# Reading a nanobody interface on a winged helix domain, one substitution at a time

The target is a winged helix DNA-binding domain-containing protein, and the binder is a nanobody.

Target sequence: MPELPELNPVIHGKLRLALLSLLSGVDEAEFTWLRSRTGSTDGNLGAQLMKLEEAGYVTVEKRFVQRKPQTLYRMTEAGRAALTEYVQALKQLLGGAIVS

Starting nanobody: QVQLQESGGGSVQAGGSLTLSCAASGYTSDIFAYGWFRQAPGKENEGVAAILPIIGYTTYADSVKGRFTISRDNAKDTVYLRMNSLKPEDTAIYYCASVDISGPLVLTFEYWGQGTQVTVSS

The two are predicted to dock like this:
């Protein structure tokens, strides 16, 4: 029998999946924008973003815009590929549950 | 602990429409997926539709594609199944189900409602 796909454990998390999904729709996002969209605390958000950065799925840039510090996050090509693979694994698993 | 309650079932003639609701209560913030399932008399339980709220992905059984739509209202913790162009073969008890993100990595729905009857007459 074919083996069922495994879900990527770095991506399979409530906040981490939400963050990658949000980042997939933009070129870059500020920490504060991600916080507002996810409703997370600063500490938890920072920790989860660090896990994604350590996996190579996001990059972080700190810069000043009009004398205001900004922390910006971007999804990497590796992150986009991993999210795509994760979603395909989900479709296979969910299709197995719903197959008519 | 998640509790699910279906509503909106009833009797309708073929070609008609119904919308089922599934109200989720308890600790719903960890819910990874909702599904609608149905069981006709003398038949096995079958999947109808599912939604993954975090990414907005939906999927349907082939027998209902183009006729049924699953959706979710984040503000109300409510999942809907809009059923159009109903056929007598859609007659069944419809169940709402969910699984939390901390559940098994092989999606197995953990929490189930008590069901709502849909009857489609010709």
């Amino acid at each position: 029998m074919p083996e069922l796909p495994e879900l990527n454990p770095v991506i399979h998390g409530k906040l981490r999946l939400a963050l990658l999904s949000l980042l997939s729709g933009v070129d870059e996002a500020e920490f504060t924008w991600l916080r507002s969209r996810t409703g997370s605390t600063d500490g938890n958000l920072g920790a989860q973003l660090m896990k994604l950065e350590e996996a190579g799925y996001v990059t972080v840039e700190k810069r000043f815009v009009q004398r205001k510090p900004q922390t910006l996050y971007r999804m990497t090509e590796a992150g986009r590929a991993a999210l795509t693979e994760y979603v395909q694994a989900l479709k296979q698993l969910l299709g197995g549950a719903i197959v008519s | 602990q998640v509790q699910l309650q279906e509503s909106g079932g009833g009797s309708v003639q073929a070609g008609g429409s119904l919308t089922l609701s599934c109200a989720a209560s308890g600790y719903t913030s960890d819910i990874f997926a909702y599904g609608w399932f149905r069981q006709a008399p003398g038949k096995e339980n079958e999947g109808v539709a599912a939604i993954l709220p975090i990414i907005g992905y939906t999927t349907y059984a082939d027998s209902v594609k183009g006729r049924f739509t699953i959706s979710r209202d984040n503000a109300k913790d409510t999942v809907y199944l809009r059923m159009n162009s109903l056929k007598p073969e859609d007659t069944a008890i419809y169940y709402c189900a969910s699984v939390d993100i901390s559940g098994p990595l092989v999606l197995t729905f953990e929490y189930w409602g008590q069901g709502t009857q849909v009857t489609v007459s010709s």

Every structure and every outcome below is computed, with binding effects predicted from modelled interfaces and nothing measured at the bench.

## CDR2 against the target's leucines

The first variant is T59E, near the end of the binder's CDR2. It underperforms the reference in silico, so T59 stays; only a variant predicted to do better becomes the new reference. T59 packs against the target's L94, whereas E59 rests on G95 and I98. The binder's L105 also picks up L93. A likely reason for the drop is that the new negative charge finds no positive partner among these contacts.

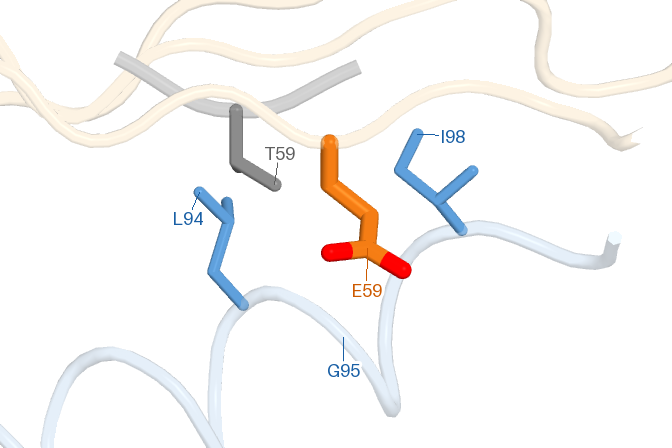
T59E, with the old side chain in gray, the new one in orange, and target residues L94, G95 and I98 in blue. Here and below, any dashes link polar atoms that lie close in one sampled model; the text goes by what most predictions agree on, which may be fewer bonds.

I55V, also in CDR2, trims one carbon from a greasy side chain. It is predicted to weaken binding, and I55 is kept. In the reference, I55 packs on the target's L17. The model does not place V55 reliably, so there are no new contacts to compare, but the shorter side chain probably fills the space beside L17 less well.

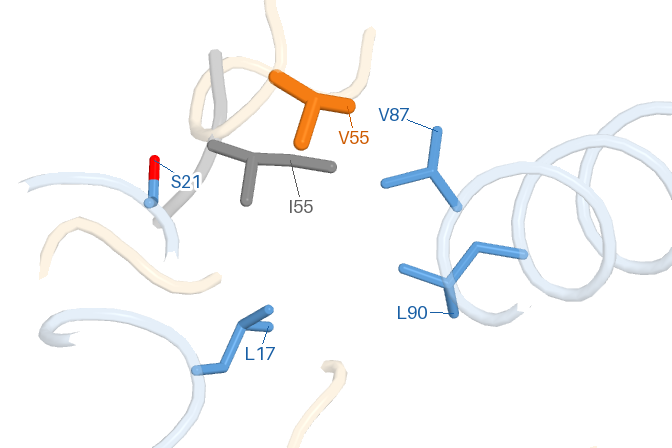
I55V beside target residues L17, S21, V87 and L90.

The next variant joins two CDR2 substitutions to two in CDR3: L52M + I54Y + L107N + F109L. It underperforms by a wide margin in silico, and all four are dropped. L52 packs on the target's L90 and L94, and I54 on K14, L17 and A18. L107 and F109 make only marginal contact, with L93 and with L94 and A97. None of the replacements has a trustworthy position in the model, so the contacts cannot say which substitution does the damage.

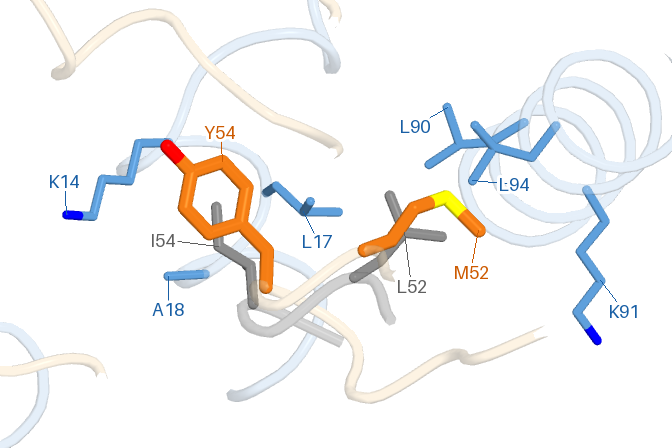
The I54Y and L52M portion of the variant, with target residues K14, L17, A18, L90, K91 and L94.

A50R puts a long, charged side chain at the start of CDR2. Binding is predicted to weaken greatly, and A50 remains. That alanine packs on the target's L94 and I98. R50 cannot be placed with confidence, but a bulky positive charge is probably a poor match for a small spot between two greasy residues.

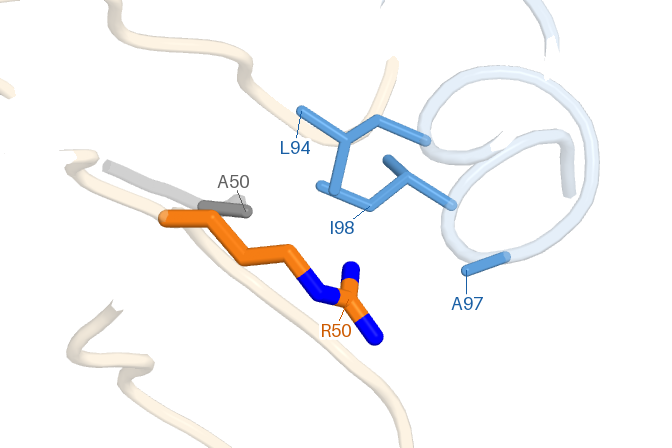
A50R next to target residues L94, A97 and I98.

## CDR1 and the K14 side of the site

S29K + F32P + L52Y + I101L spans all three loops. It performs about level with the reference in silico, and none of it is carried forward. K29 and P32 have no steady target contact, which costs F32's packing on the target's H12, L17 and L90. Y52 still covers L90 and L94. L101 keeps its backbone H-bond to H12 but loses the packing I101 had on H12, G13 and K14. Elsewhere, the binder's I31 gains H12 and G13, and I55 gains L90. These gains may offset the losses, though the combination hides what each substitution does.

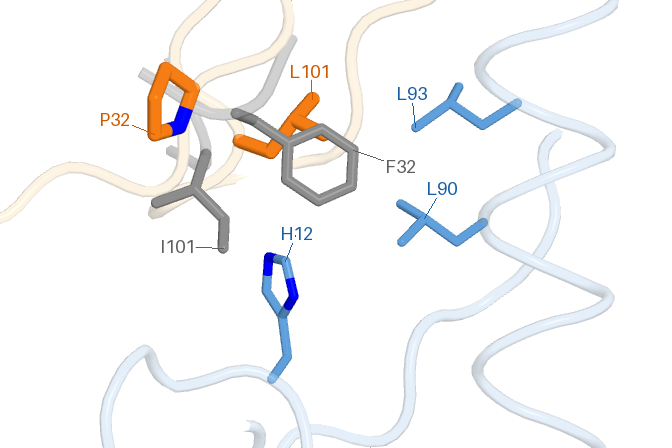
I101L and F32P, with the old binder laid onto the new pose, near target residues H12, L90 and L93.

L52D tests an acid in the middle of CDR2. The prediction is essentially unchanged, and L52 is retained. D52 still packs on the target's L90 but no longer on L94, and the binder's A50 loses L94 too. In return, F32 reaches L7 and I55 reaches L90. An acid is not an obvious partner for leucines, so the new contacts nearby may be compensating.

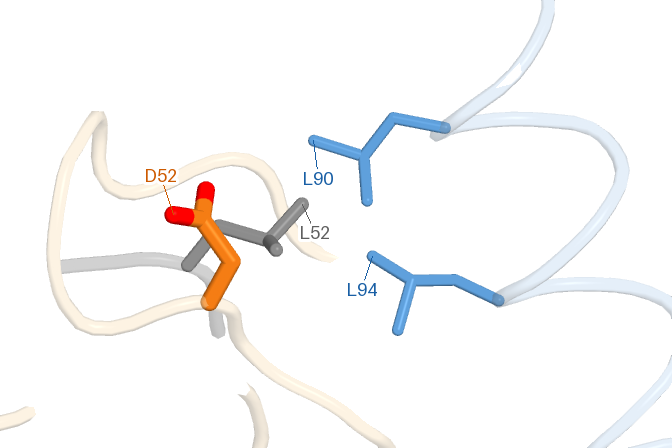
L52D facing target residues L90 and L94.

S29R + F32A changes two CDR1 positions. It underperforms the reference in silico, and both residues revert. S29 only grazes the target's K14, while F32 packs on H12, L17 and L90. Neither new side chain is confidently positioned. Losing the aromatic ring and bringing a positive charge near K14 are both plausible causes, and this pair cannot separate them.

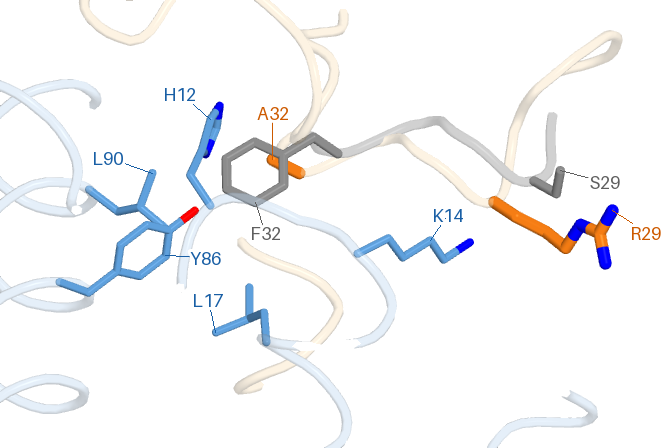
F32A and S29R, with target residues H12, K14, L17, Y86 and L90.

D30Y, in CDR1, replaces an acid with a large aromatic. It is predicted to weaken binding severely, and D30 stays. In the reference, D30 forms a salt bridge with the target's K14. Y30 has no dependable placement, but tyrosine carries no negative charge to pair with that lysine, which probably explains much of the loss.

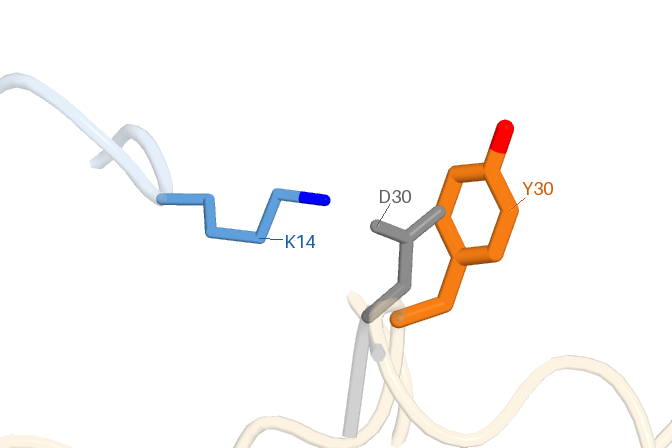
D30Y, with the variant laid onto the earlier design's pose, beside target residue K14.

## Position 50, CDR3 and the edge of CDR1

A50G + L107V trims one side chain in CDR2 and one in CDR3. It outperforms the reference in silico, and both substitutions are carried forward. G50 now only brushes the target's L94 and I98, while V107 packs on L4, where L107 had a marginal contact with L93. I31 gains G13, the backbone of S102 gains an H-bond to H12, and I55 moves from L17 to L90. The improvement may come from this wider resettling, and the pair does not show which substitution matters more.

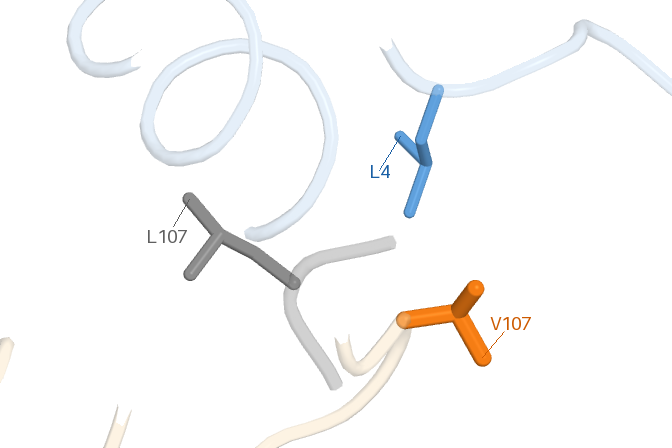
L107V, with the old binder laid onto the new pose, near target residue L4.

D30L + Y34D + I101H + V107A is built on that new reference. It is predicted to weaken binding, and all four are discarded. L30 loses both the packing and the salt bridge with the target's K14, and D34 loses Y34's faint touch on L94. H101 swaps a backbone H-bond to H12 and packing on L93 for packing on H12 and G13, plus a side-chain H-bond to the backbone of K14. A107 gives up L4 and only skims A97. F32 gains H12 and L90, but I31, I55 and S102 lose their contacts with G13, L90 and H12. The lost charge pair at K14 is a reasonable suspect, though not an isolated one.

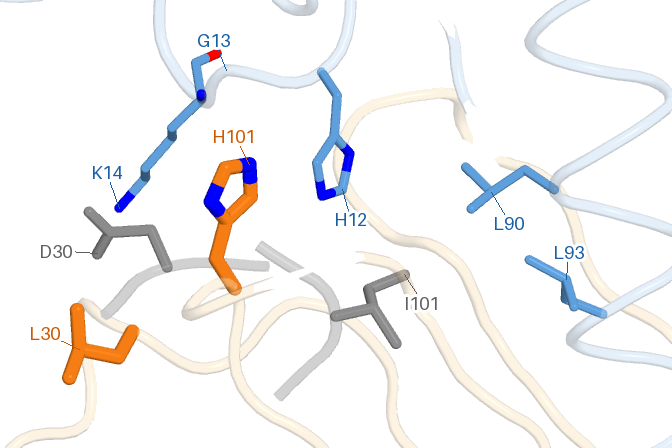
I101H and D30L, with target residues H12, G13, K14, L90 and L93.

S29D places an acid beside D30. It comes out level with the reference in silico, and S29 is kept. S29 has no steady contact here, whereas D29 makes a backbone H-bond to the target's K14. F32 gains H12 and L90, and I54 gains A18. Against that, D30 loses its packing on K14, I31 loses G13 and I55 loses L90. Gains and losses may roughly cancel.

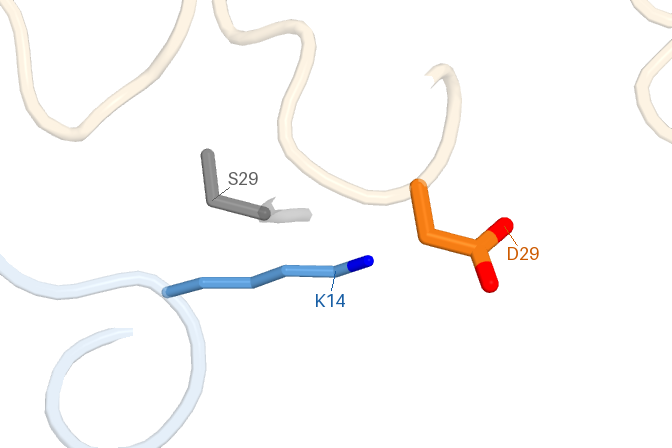
S29D, with the old binder laid onto the new pose, beside target residue K14.

L105H exchanges a greasy CDR3 residue for a more polar one. The predicted effect is close to nil, and L105 remains. L105 packs on the target's L4, L7 and L93, and H105 holds no steady contact at all. The contacts do not explain why so visible a loss costs so little.

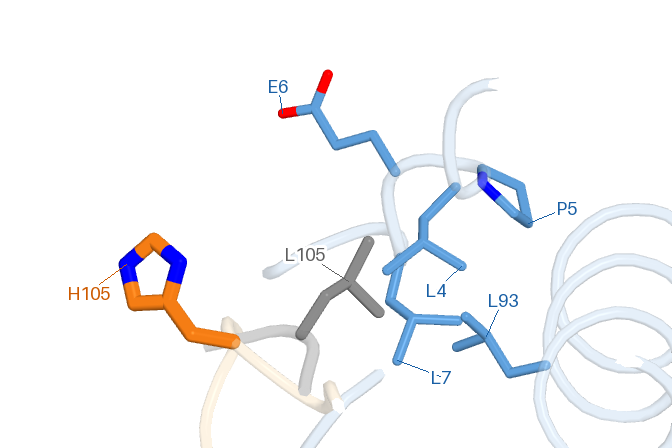
L105H, with target residues L4, P5, E6, L7 and L93.

G50R + I51L returns to the start of CDR2. It falls far below the reference in silico, and neither substitution is kept. G50 and I51 both lie lightly against the target's L94, and G50 also touches I98. The variant's side chains have no reliable positions. As with A50R, a large charged residue at 50 is probably too big and too polar for this spot, although I51L may contribute.

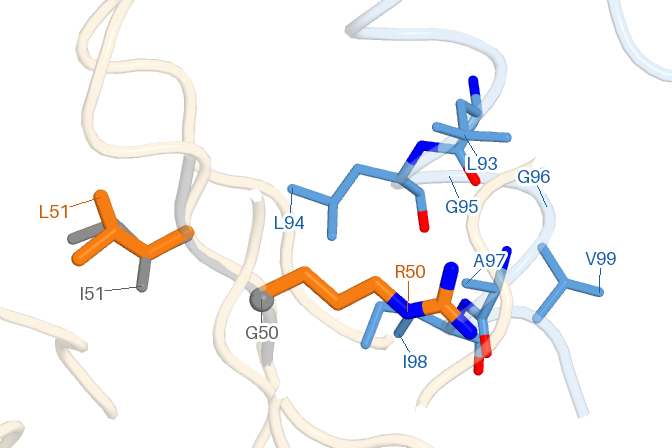
G50R and I51L, with the variant laid onto the earlier design's pose, near target residues L93 to V99.

V106F enlarges a CDR3 side chain. It performs on a par with the reference in silico, and V106 stays. V106 barely meets the target's L93, while F106 packs on L93, L94 and A97. The contacts do not show why this extra greasy surface brings no predicted benefit.

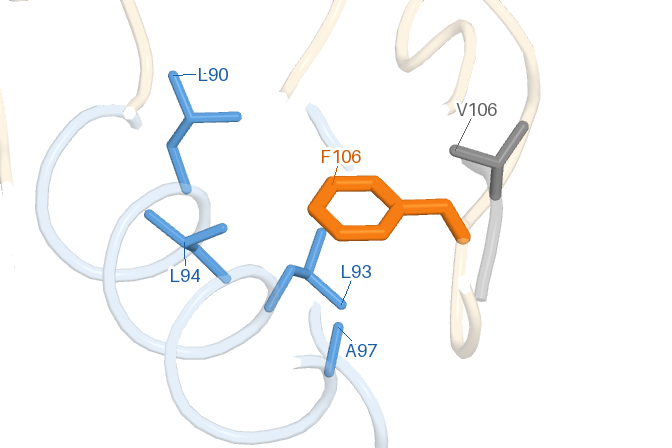
V106F against target residues L90, L93, L94 and A97.

## CDR2 once more, with its neighbors

I54T makes a CDR2 side chain smaller and more polar. There is no meaningful change in the prediction, and I54 is retained. T54 still packs on the target's L17, as I54 does. S29 gains a backbone H-bond to K14 and F32 gains H12 and L90, while D30 loses packing on K14, I31 loses G13 and I55 loses L90. Keeping the L17 contact may be what makes threonine tolerable.

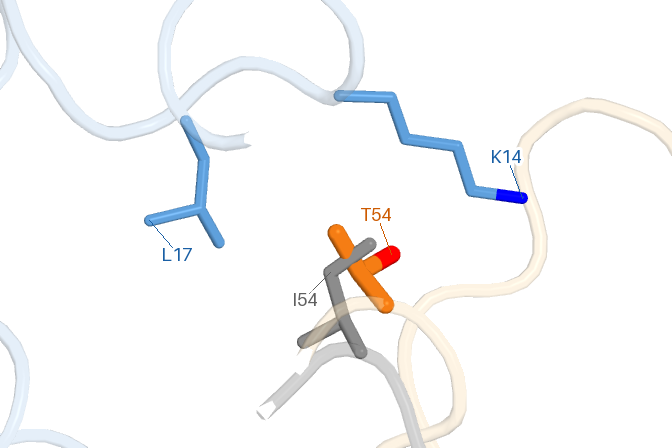
I54T beside target residues K14 and L17.

D30L + I51S pairs a CDR1 substitution with one in CDR2. It underperforms the reference in silico, and both are dropped. L30 merely grazes the target's K14 and cannot form the salt bridge that D30 makes. S51 touches L94 as lightly as I51 did, and S102 loses its backbone H-bond to H12. The missing charge pair is the likeliest reason, but I51S is not ruled out.

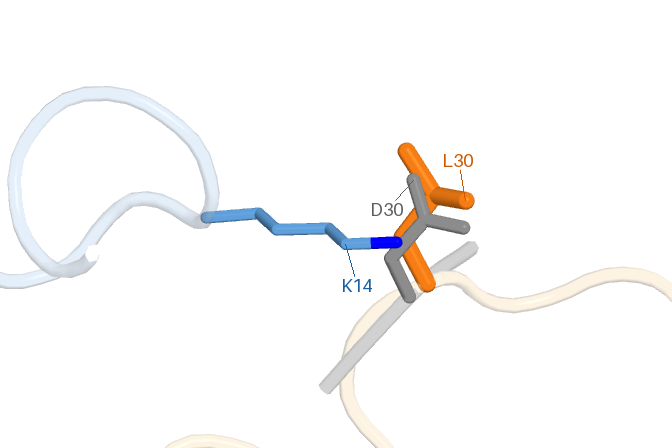
The D30L portion of the variant, with target residue K14.

L52V + I55L + T59E + P104G changes three CDR2 positions and one in CDR3. It is predicted to strengthen binding, and all four are carried forward. The whole pose shifts. V52 keeps the target's L90 but not L94, L55 packs on L17 where I55 had V87 and L90, and E59 keeps L94 but not I98. Position 104 has no steady contact before or after. F32 gains H12 and L90, and G47 forms a backbone-to-backbone H-bond with I98, while D30's packing on K14, I31's on G13 and S102's H-bond to H12 disappear. The new pose may suit the loops better, but no single substitution can claim the gain.

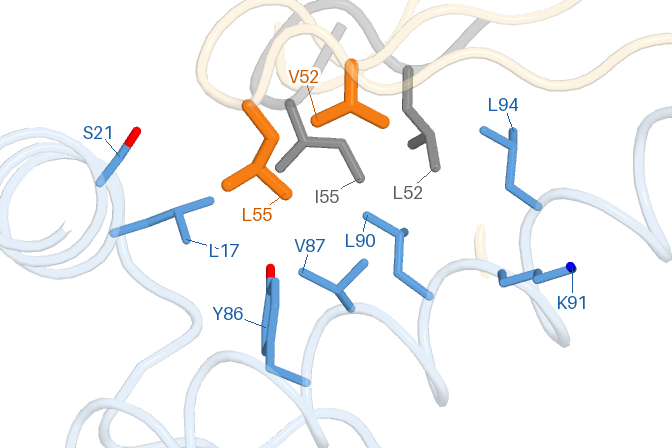
I55L and L52V, with target residues L17, S21, Y86, V87, L90, K91 and L94.

F32Y adds one hydroxyl to the CDR1 phenylalanine. Binding is predicted to weaken greatly, and F32 stays. Y32 keeps the target's H12 and L90 and gains an H-bond to Y86, but loses L17. I54 gains K14, while I101 loses its backbone H-bond to H12. The polar hydroxyl probably sits poorly in a mostly greasy setting, and the new H-bond does not make up for it.

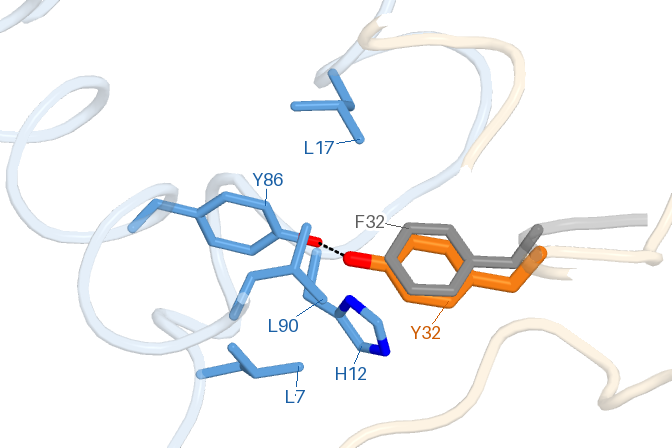
F32Y, with target residues L7, H12, L17, Y86 and L90.

G50A adds a single methyl group in CDR2, restoring the residue of the starting nanobody. It outperforms the reference in silico and is carried forward. G50 only brushes the target's L94 and I98, whereas A50 packs on both. V107 also gains L94, as F109 loses it. The small greasy methyl probably fills a gap without crowding.

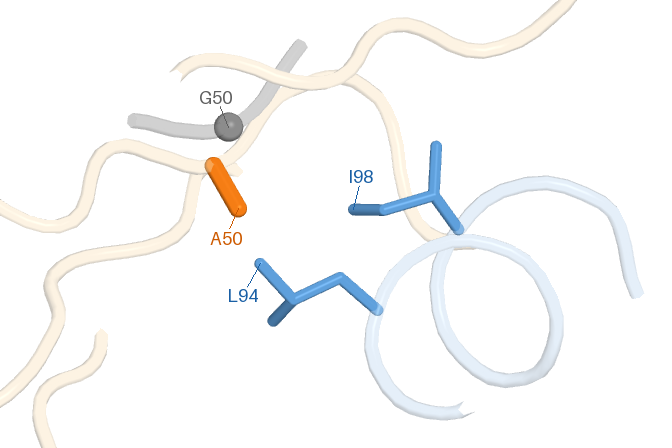
G50A beside target residues L94 and I98.

This last variant is the overall best, and its predicted binding is far stronger than the start's. It differs from the starting nanobody by L52V, I55L, T59E, P104G and L107V.

Final nanobody: QVQLQESGGGSVQAGGSLTLSCAASGYTSDIFAYGWFRQAPGKENEGVAAIVPILGYTEYADSVKGRFTISRDNAKDTVYLRMNSLKPEDTAIYYCASVDISGGLVVTFEYWGQGTQVTVSS

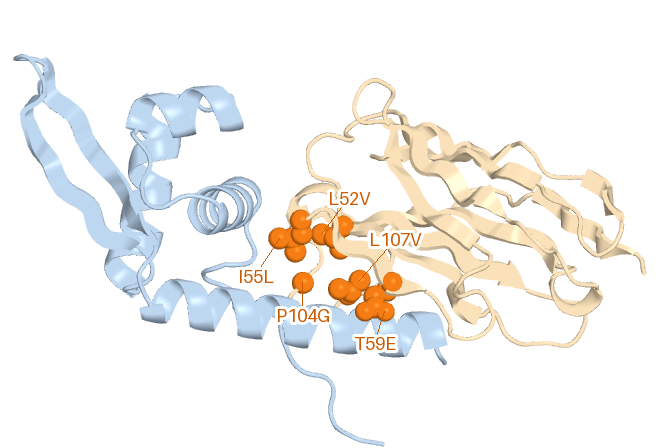
The whole final complex, with the target in pale blue, the binder in pale orange, and side chains that differ from the start as orange spheres.

## What this target wants from a binder

The predictions favor a greasy binder surface over the target's L17, L90, L94 and I98, anchored by charge at its edge. At position 50 they favor a small residue: alanine does better than glycine in the final setting, and both variants with arginine there fare very badly. Position 55 wants a greasy side chain that reaches L17. Valine alone is predicted to be worse than isoleucine, while leucine appears only in a successful combination. Positions 52 and 54 look more forgiving, since L52D and I54T each change little.

In CDR1, D30 is best left acidic to pair with K14, as every variant without it is predicted to be worse. Phenylalanine is the safest choice at 32. Tyrosine is strongly disfavored, though a combination containing proline holds level, so the ring is not proven essential.

Position 59 depends on its surroundings. Glutamate is unfavorable in the starting pose, yet in the final model it forms a salt bridge with K91. In CDR3, I101 offers a backbone H-bond to H12 and greasy packing nearby, while 105 and 106 tolerate the single changes tried. Valine at 107 is part of the best design, but its own share is unresolved.

What to avoid, on these predictions, is bulk or positive charge at 50, loss of the acid at 30, and a hydroxyl on the ring at 32.